# A nanobody against an alphaproteobacterial SAM-dependent methyltransferase

The surface covered on this SAM-dependent methyltransferase from Alphaproteobacteria is mostly helical, with a loop and a strand at its edges. It mixes acidic side chains with small alanines and a few aromatic rings. The binder is a 113-residue nanobody. All structures and outcomes below are computed predictions, and none has been checked by experiment.

Target sequence: MHISPWEATQGLFAGAERLLSAGAPLILYGPYIEADVPTADSNLAFDASLRSRNPAWGLRDTDDVKAVAADAGFAFAGRRAMPANNLILLFRRT

Starting design: DVQLQASGGGSVQAGGSLRLSCVASQNISRLYAMGWYRQVPGSQRERVALISNRLILYAGSVEGRFTISRDNAKNSIYLQMNNLKPEDSAVYYCRAVGYLSYWGQGTQVTVSS

In silico complex, binder last:
Amino acid sequence: MHISPWEATQGLFAGAERLLSAGAPLILYGPYIEADVPTADSNLAFDASLRSRNPAWGLRDTDDVKAVAADAGFAFAGRRAMPANNLILLFRRT
Amino acid sequence: DVQLQASGGGSVQAGGSLRLSCVASQNISRLYAMGWYRQVPGSQRERVALISNRLILYAGSVEGRFTISRDNAKNSIYLQMNNLKPEDSAVYYCRAVGYLSYWGQGTQVTVSS
């Protein structure tokens, strides 16, 4: 089996669904791409660097992450901007 | 609140094709994702296909045979279902994911051998 960043993201939520009870929080932290929000230059450079090593790599789009979460039984519950152009994304097991 | 209207189900012989449609009551560009799920009696709903900004996911059993597509101007998603098999028979549900998760009424797909 070939593991890609999306397979890793899917595995994270699937594993969390098995381990966490309903209502439990799951917090993700890192650089992301957001629709309708300009991406900082440092994040664009990091994204390009990752994709140059493997075209399937790169920063994840937050709406894609929310979709994978929902498929695994996690509802998006919040976002917080953090230093160094990072985000906290909060999910809750439903 | 998002209302979803699914259509396009029906009966078809194995090897045939159907195209499902789902129209949303709101602008789908504000949703995180939309997709198709299916359920046979006595089983959990399973994801058939999911489309978001840049990601498309398929169930392994349908990959290569089914294609999800999105038309933002019509607030619609579609599922083109080719080379249908009896095991594809199920009630198919449209789902929209936004702040909340929304489900349409099902549409029956029946594939006879």

Numbering runs sequentially along each chain and follows no antibody scheme. Each round edits the working design, the best binder so far, and is judged against it.

## Round 1: Binder positions 55 and 57

Per the model, changing leucine 55 to asparagine and leucine 57 to asparagine probably impairs recognition of the target severely. In the working design, Leu55 of CDR2 rests against target Trp6 and Asp64, with a backbone hydrogen bond to the latter, while Leu57 touches target Gln10. The variant has no reliable placement, perhaps because polar amides replace the leucines' nonpolar surface poorly.

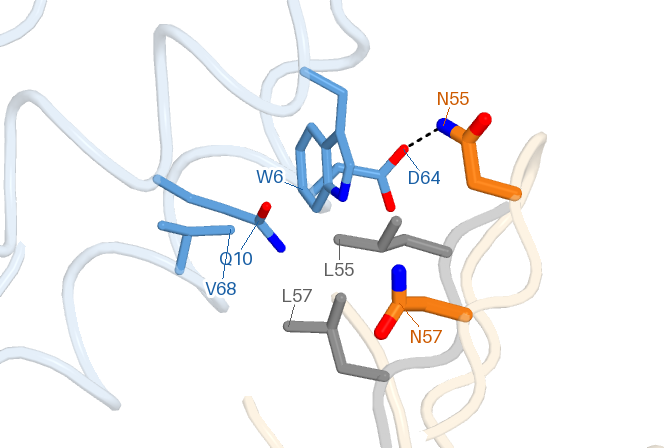
Both leucine-to-asparagine edits near target Trp6, Gln10 and Asp64, with old side chains gray, new ones orange and target residues blue. Dashes in these pictures mark polar contacts in a single prediction; the text goes by what most predictions agree on, which may be fewer bonds.

## Round 2: Binder positions 52 and 95

In the variant with serine 52 to histidine and arginine 95 to glutamine, the predicted bond with the target is far weaker. Ser52 in CDR2 hydrogen-bonds to target Asp64, and Arg95 in CDR3 to the backbone of target Ala70. Histidine may crowd the first site and glutamine may fall short of the second, but the variant's position is too uncertain to tell.

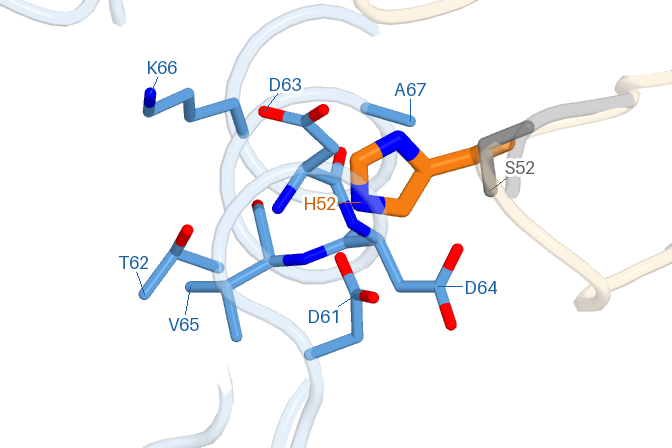
Serine 52 to histidine near target Asp64 and Ala67, overlaid on the earlier pose.

## Round 3: Binder positions 53 and 97

The sequence containing asparagine 53 to serine and valine 97 to proline is expected to bind much more loosely. Asn53 hydrogen-bonds to target Asp61 and, through backbone, to Asp64, while Val97 in CDR3 lies against target Ala70. No dependable complex emerges. Serine has less reach than asparagine, and proline could distort CDR3.

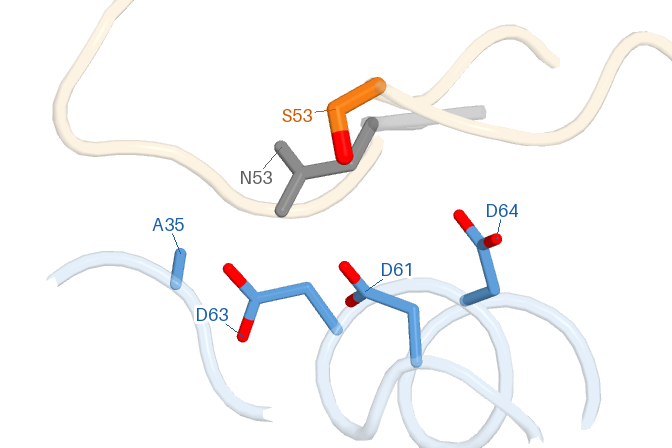
Asparagine 53 to serine near target Asp61 and Asp64, overlaid on the earlier pose.

## Round 4: Binder positions 57 and 97

The predicted effect on affinity of leucine 57 to histidine with valine 97 to lysine is strongly detrimental. The original residues meet target Gln10 and Ala70, respectively, with nonpolar side chains. The model cannot place the variant with confidence, possibly because the replacements are more polar and costlier to bury.

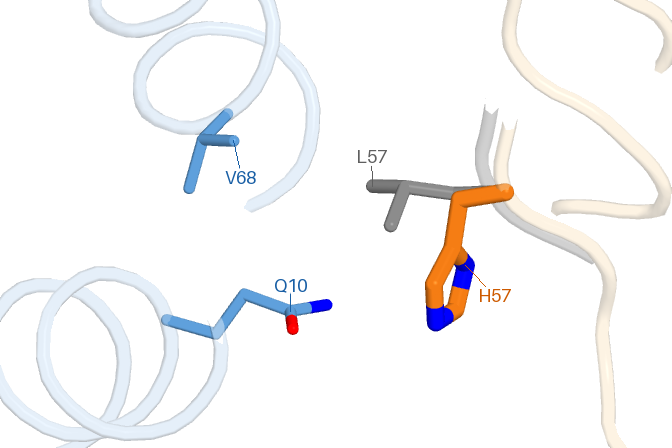
Leucine 57 to histidine near target Gln10 and Val68, overlaid on the earlier pose.

## Round 5: Binder positions 32 and 101

The computed verdict on tyrosine 32 to phenylalanine with serine 101 to aspartate is improved binding. In CDR1, Phe32 loses the hydroxyl but keeps tyrosine's contacts with target Lys66 and Phe76, where a plain ring plausibly suits the lysine's carbon chain and the neighboring aromatic. Position 101 in CDR3 has no lasting target contact before or after, although binder Tyr99 now reaches target Phe76. Neither edit can take the credit alone, and both enter the working design.

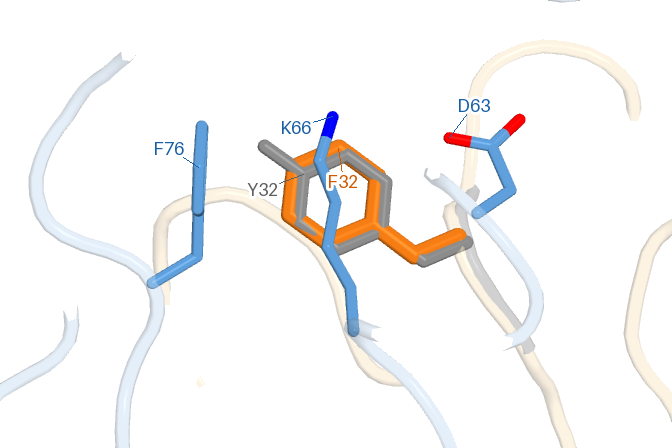
Tyrosine 32 to phenylalanine beside target Lys66 and Phe76.

## Round 6: Binder positions 30 and 97

Per the model, arginine 30 to serine with valine 97 to tyrosine probably impairs recognition of the target. Position 30 in CDR1 makes no stable contact in either form, and Tyr97 touches only target Ala70, as valine does. Binder Asn53 gains a hydrogen bond to target Asp63, but Arg95 loses its hold on target Ala70 and Leu55 its backbone bond to target Asp64. In this setting, the larger ring may unsettle existing contacts without finding new partners. The working design is unchanged.

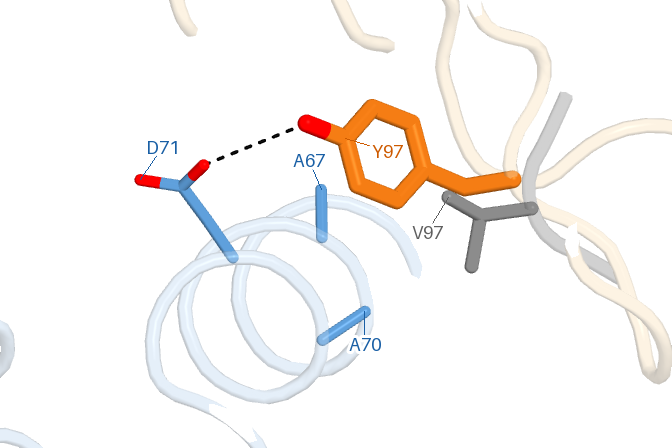
Valine 97 to tyrosine near target Ala67, Ala70 and Asp71.

## Round 7: Binder positions 52 and 53

With serine 52 to histidine and asparagine 53 to tyrosine, the modelled bond with the target is much weaker. The original pair hydrogen-bonds to target Asp64 and Asp61, and the variant finds no convincing position. Two rings may be too bulky where compact polar side chains meet these carboxylates.

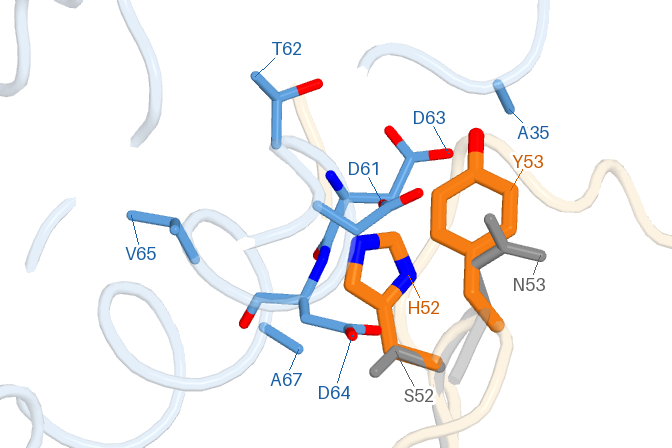
Serine 52 to histidine and asparagine 53 to tyrosine near target Asp61 and Asp64, overlaid on the earlier pose.

## Round 8: Binder positions 32 and 97

The sequence containing phenylalanine 32 to aspartate and valine 97 to leucine is predicted to bind far more loosely. Its placement is unreliable, so the new contacts are unknown. Aspartate removes the ring that lies against target Lys66 and Phe76, which seems the harsher change, though leucine could also fit differently from valine at target Ala70.

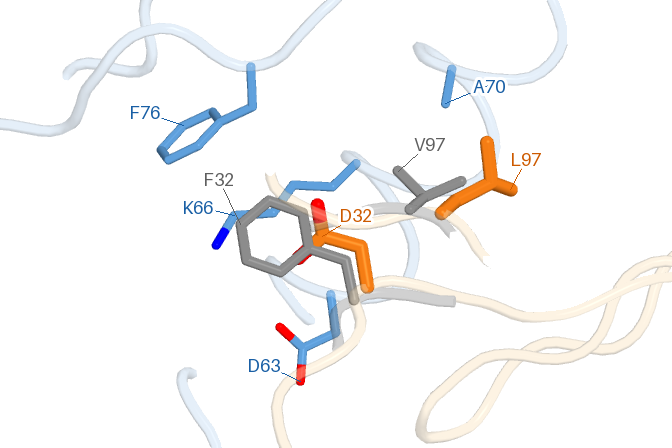
Phenylalanine 32 to aspartate and valine 97 to leucine near target Lys66, Ala70 and Phe76.

## Round 9: Binder positions 54 and 57

The expected effect on affinity of arginine 54 to tyrosine with leucine 57 to isoleucine is severely detrimental. Arg54 makes a backbone hydrogen bond to target Asp64 but also lies near the like-charged target Arg51. Tyrosine would remove that repulsion, yet the variant has no trustworthy pose. Positive charge may be useful beside this acidic patch, or isoleucine's branching may sit poorly against target Gln10.

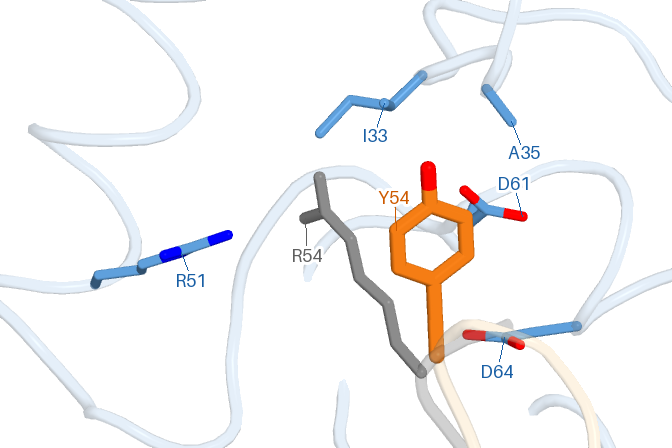
Arginine 54 to tyrosine near target Arg51, Asp61 and Asp64, overlaid on the earlier pose.

## Round 10: Binder positions 33 and 97

The predicted verdict on alanine 33 to glycine with valine 97 to tyrosine is improved binding. Glycine gives up the CDR1 alanine's contact with target Ala67, while Tyr97 spreads across target Ala67, Ala70 and Asp71, where valine reaches only Ala70. Binder Phe32 also gains target Ala67, and Arg54 settles against target Asp61. Arg95 no longer lies against target Ala70 but keeps its hydrogen bond there.

The same tyrosine fares worse in round 6, with Ala33 present and position 30 changed. Removing the methyl group may therefore make room for the ring to lie along the helix, although neither edit is tested alone. Both join the working design.

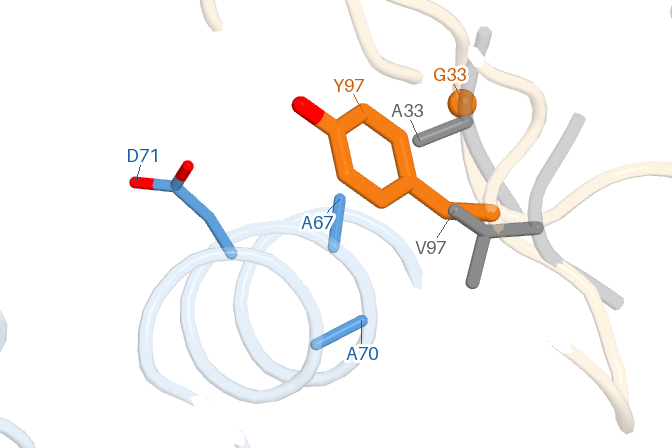
Valine 97 to tyrosine and alanine 33 to glycine beside target Ala67, Ala70 and Asp71.

## Round 11: Binder positions 55 and 57

Per the model, leucine 55 to asparagine with leucine 57 to glycine probably impairs recognition greatly. As in round 1, both leucines facing target Trp6 and Gln10 are removed and no credible complex forms. Lost nonpolar contact could explain both results, and glycine may also loosen CDR2.

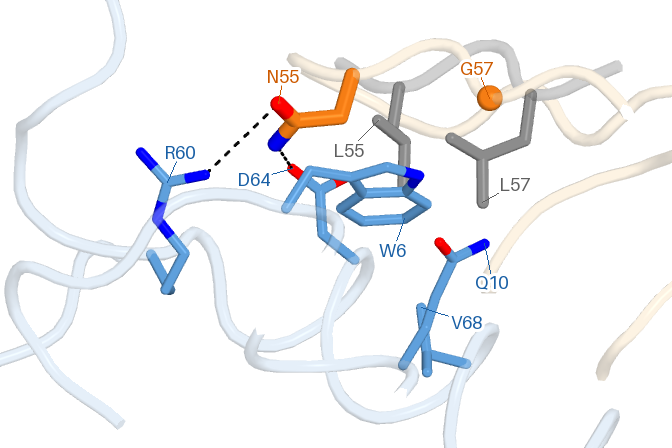
Leucine 55 to asparagine and leucine 57 to glycine near target Trp6, Gln10 and Asp64.

## Round 12: Binder positions 52 and 54

In the variant with serine 52 to threonine and arginine 54 to tryptophan, the computed bond with the target is far weaker. In the working design, Arg54 now touches target Ile33 and forms a salt bridge with target Asp61, which tryptophan cannot do. Threonine keeps a hydroxyl but adds a methyl beside target Asp64. With the pose unresolved, either could be responsible.

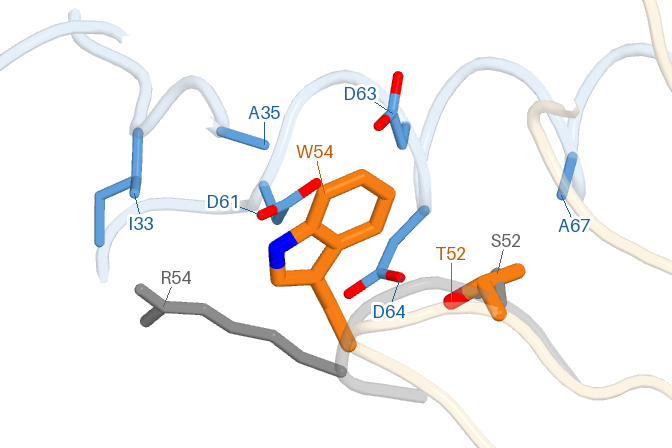
Serine 52 to threonine and arginine 54 to tryptophan near target Ile33, Asp61 and Asp64, overlaid on the earlier pose.

## Round 13: Binder positions 53 and 54

The sequence containing asparagine 53 to aspartate and arginine 54 to leucine is expected to bind much more loosely. Both original residues engage target Asp61 and Asp64. The edits replace a hydrogen-bond donor with a negative charge and remove the salt-bridging arginine, so repulsion may explain why the model finds no reliable fit.

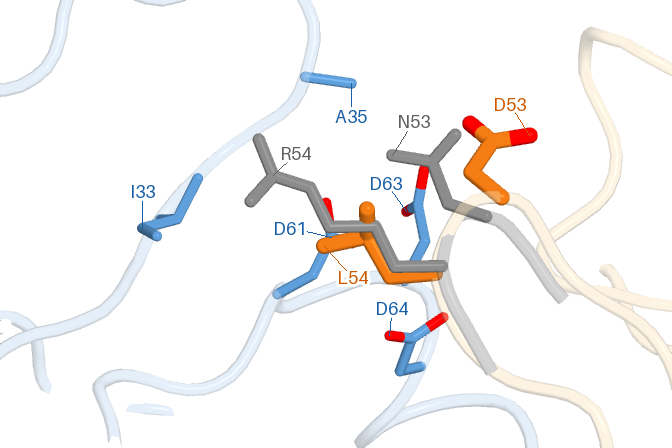
Asparagine 53 to aspartate and arginine 54 to leucine near target Asp61 and Asp64, overlaid on the earlier pose.

## Round 14: Binder positions 50 and 95

The modelled effect on affinity of leucine 50 to isoleucine with arginine 95 to tyrosine is strongly detrimental. Leu50 in CDR2 lies against target Ala67 and Asp71, and Arg95 bonds to the backbone of target Ala70. The variant's placement is uncertain. Isoleucine may fit the helix less well, and tyrosine may be unable to mimic arginine's long, flexible hydrogen-bond donor.

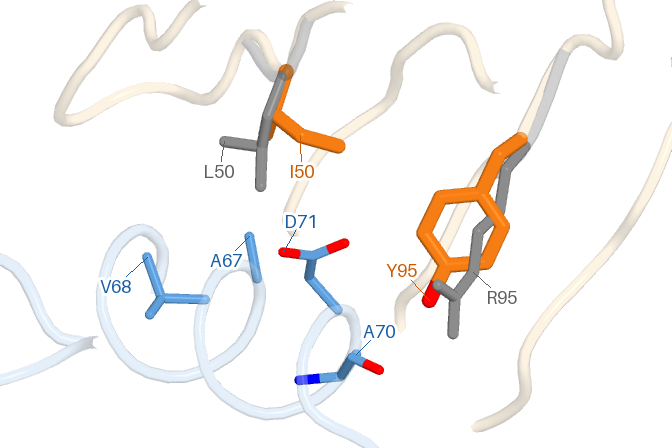
Leucine 50 to isoleucine and arginine 95 to tyrosine near target Ala67, Ala70 and Asp71, overlaid on the earlier pose.

## Round 15: Binder positions 52 and 57

The computed verdict on serine 52 to asparagine with leucine 57 to proline is sharply reduced binding. No dependable pose remains. Asparagine can donate hydrogen bonds but may be too large for serine's place at target Asp64, while proline could bend the backbone and forfeit leucine's contact with target Gln10.

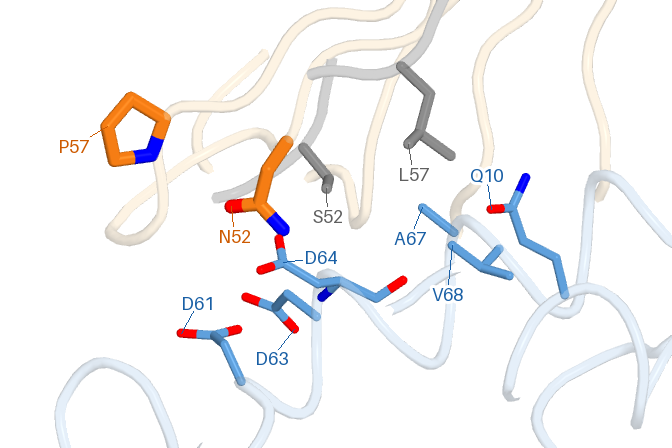
Serine 52 to asparagine and leucine 57 to proline near target Gln10 and Asp64, overlaid on the earlier pose.

## Round 16: Binder positions 52 and 55

Per the model, serine 52 to arginine with leucine 55 to valine probably impairs recognition severely. Arginine's charge complements target Asp64, yet the variant cannot be placed reliably. Every replacement tried for Ser52 is larger, which suggests limited space, though each comes with another edit. Here, valine may also be too short to reach target Trp6.

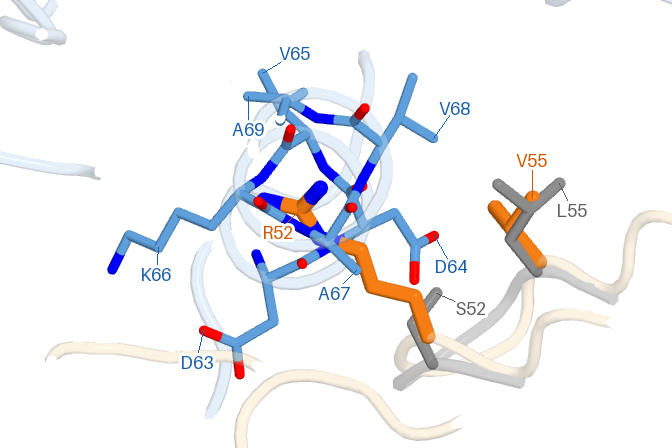
Serine 52 to arginine and leucine 55 to valine near target Asp64 and Ala67, overlaid on the earlier pose.

## Round 17: Binder positions 32 and 97

With phenylalanine 32 to aspartate and tyrosine 97 to leucine, the predicted bond with the target is far weaker. Asp32 still touches target Lys66 but loses Ala67 and Phe76, and it sits close to the like-charged target Asp63. Leu97 keeps target Ala70 and Asp71 but lets go of Ala67. Reduced coverage of the helix and charge repulsion probably both contribute.

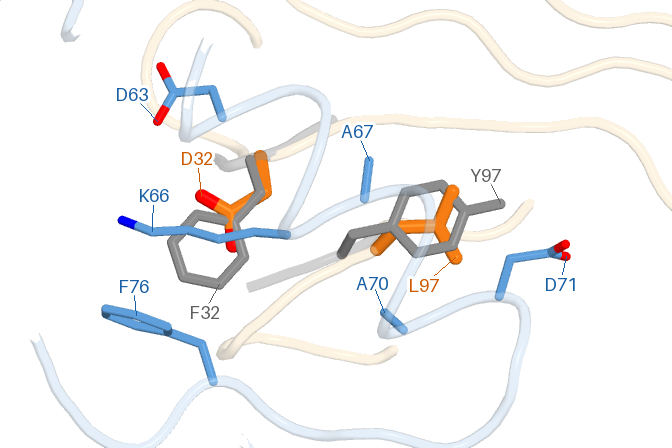
Phenylalanine 32 to aspartate and tyrosine 97 to leucine near target Asp63, Ala67 and Phe76.

## What this target wants from a binder

The best design overall comes from round 10 and carries tyrosine 32 to phenylalanine, alanine 33 to glycine, valine 97 to tyrosine and serine 101 to aspartate. It is predicted to bind far better than the starting design, with moderate confidence in the interface.

Final design: DVQLQASGGGSVQAGGSLRLSCVASQNISRLFGMGWYRQVPGSQRERVALISNRLILYAGSVEGRFTISRDNAKNSIYLQMNNLKPEDSAVYYCRAYGYLDYWGQGTQVTVSS

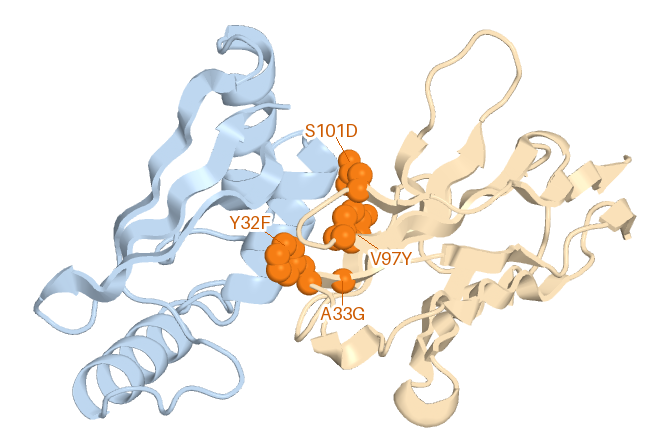
The whole final complex, with the target pale blue, the binder pale orange and side chains that differ from the start as orange spheres.

The predictions favor aromatic cover for the target's small helical alanines. Binder Phe32 spans target Lys66, Ala67 and Phe76, while Tyr97, accompanied by Gly33, spans target Ala67, Ala70 and Asp71.

They also favor hydrogen-bond donors and positive charge opposite the target's aspartates. Compact Ser52 and Asn53 meet target Asp64 and Asp61, and Arg54 forms a salt bridge with Asp61. The binder's unedited framework residues Tyr37 and Arg47 hold target Asp71, and Arg95 bonds to the backbone of target Ala70. Binder leucines 50, 55 and 57 supply nonpolar contact at target Ala67, Trp6 and Gln10, respectively.

Because every round pairs two edits, single-position preferences remain inferences. The predictions argue against aspartate at binder positions 32 and 53, larger side chains at 52, losing either Arg54 or Arg95, and replacing the CDR2 leucines, even with similar residues.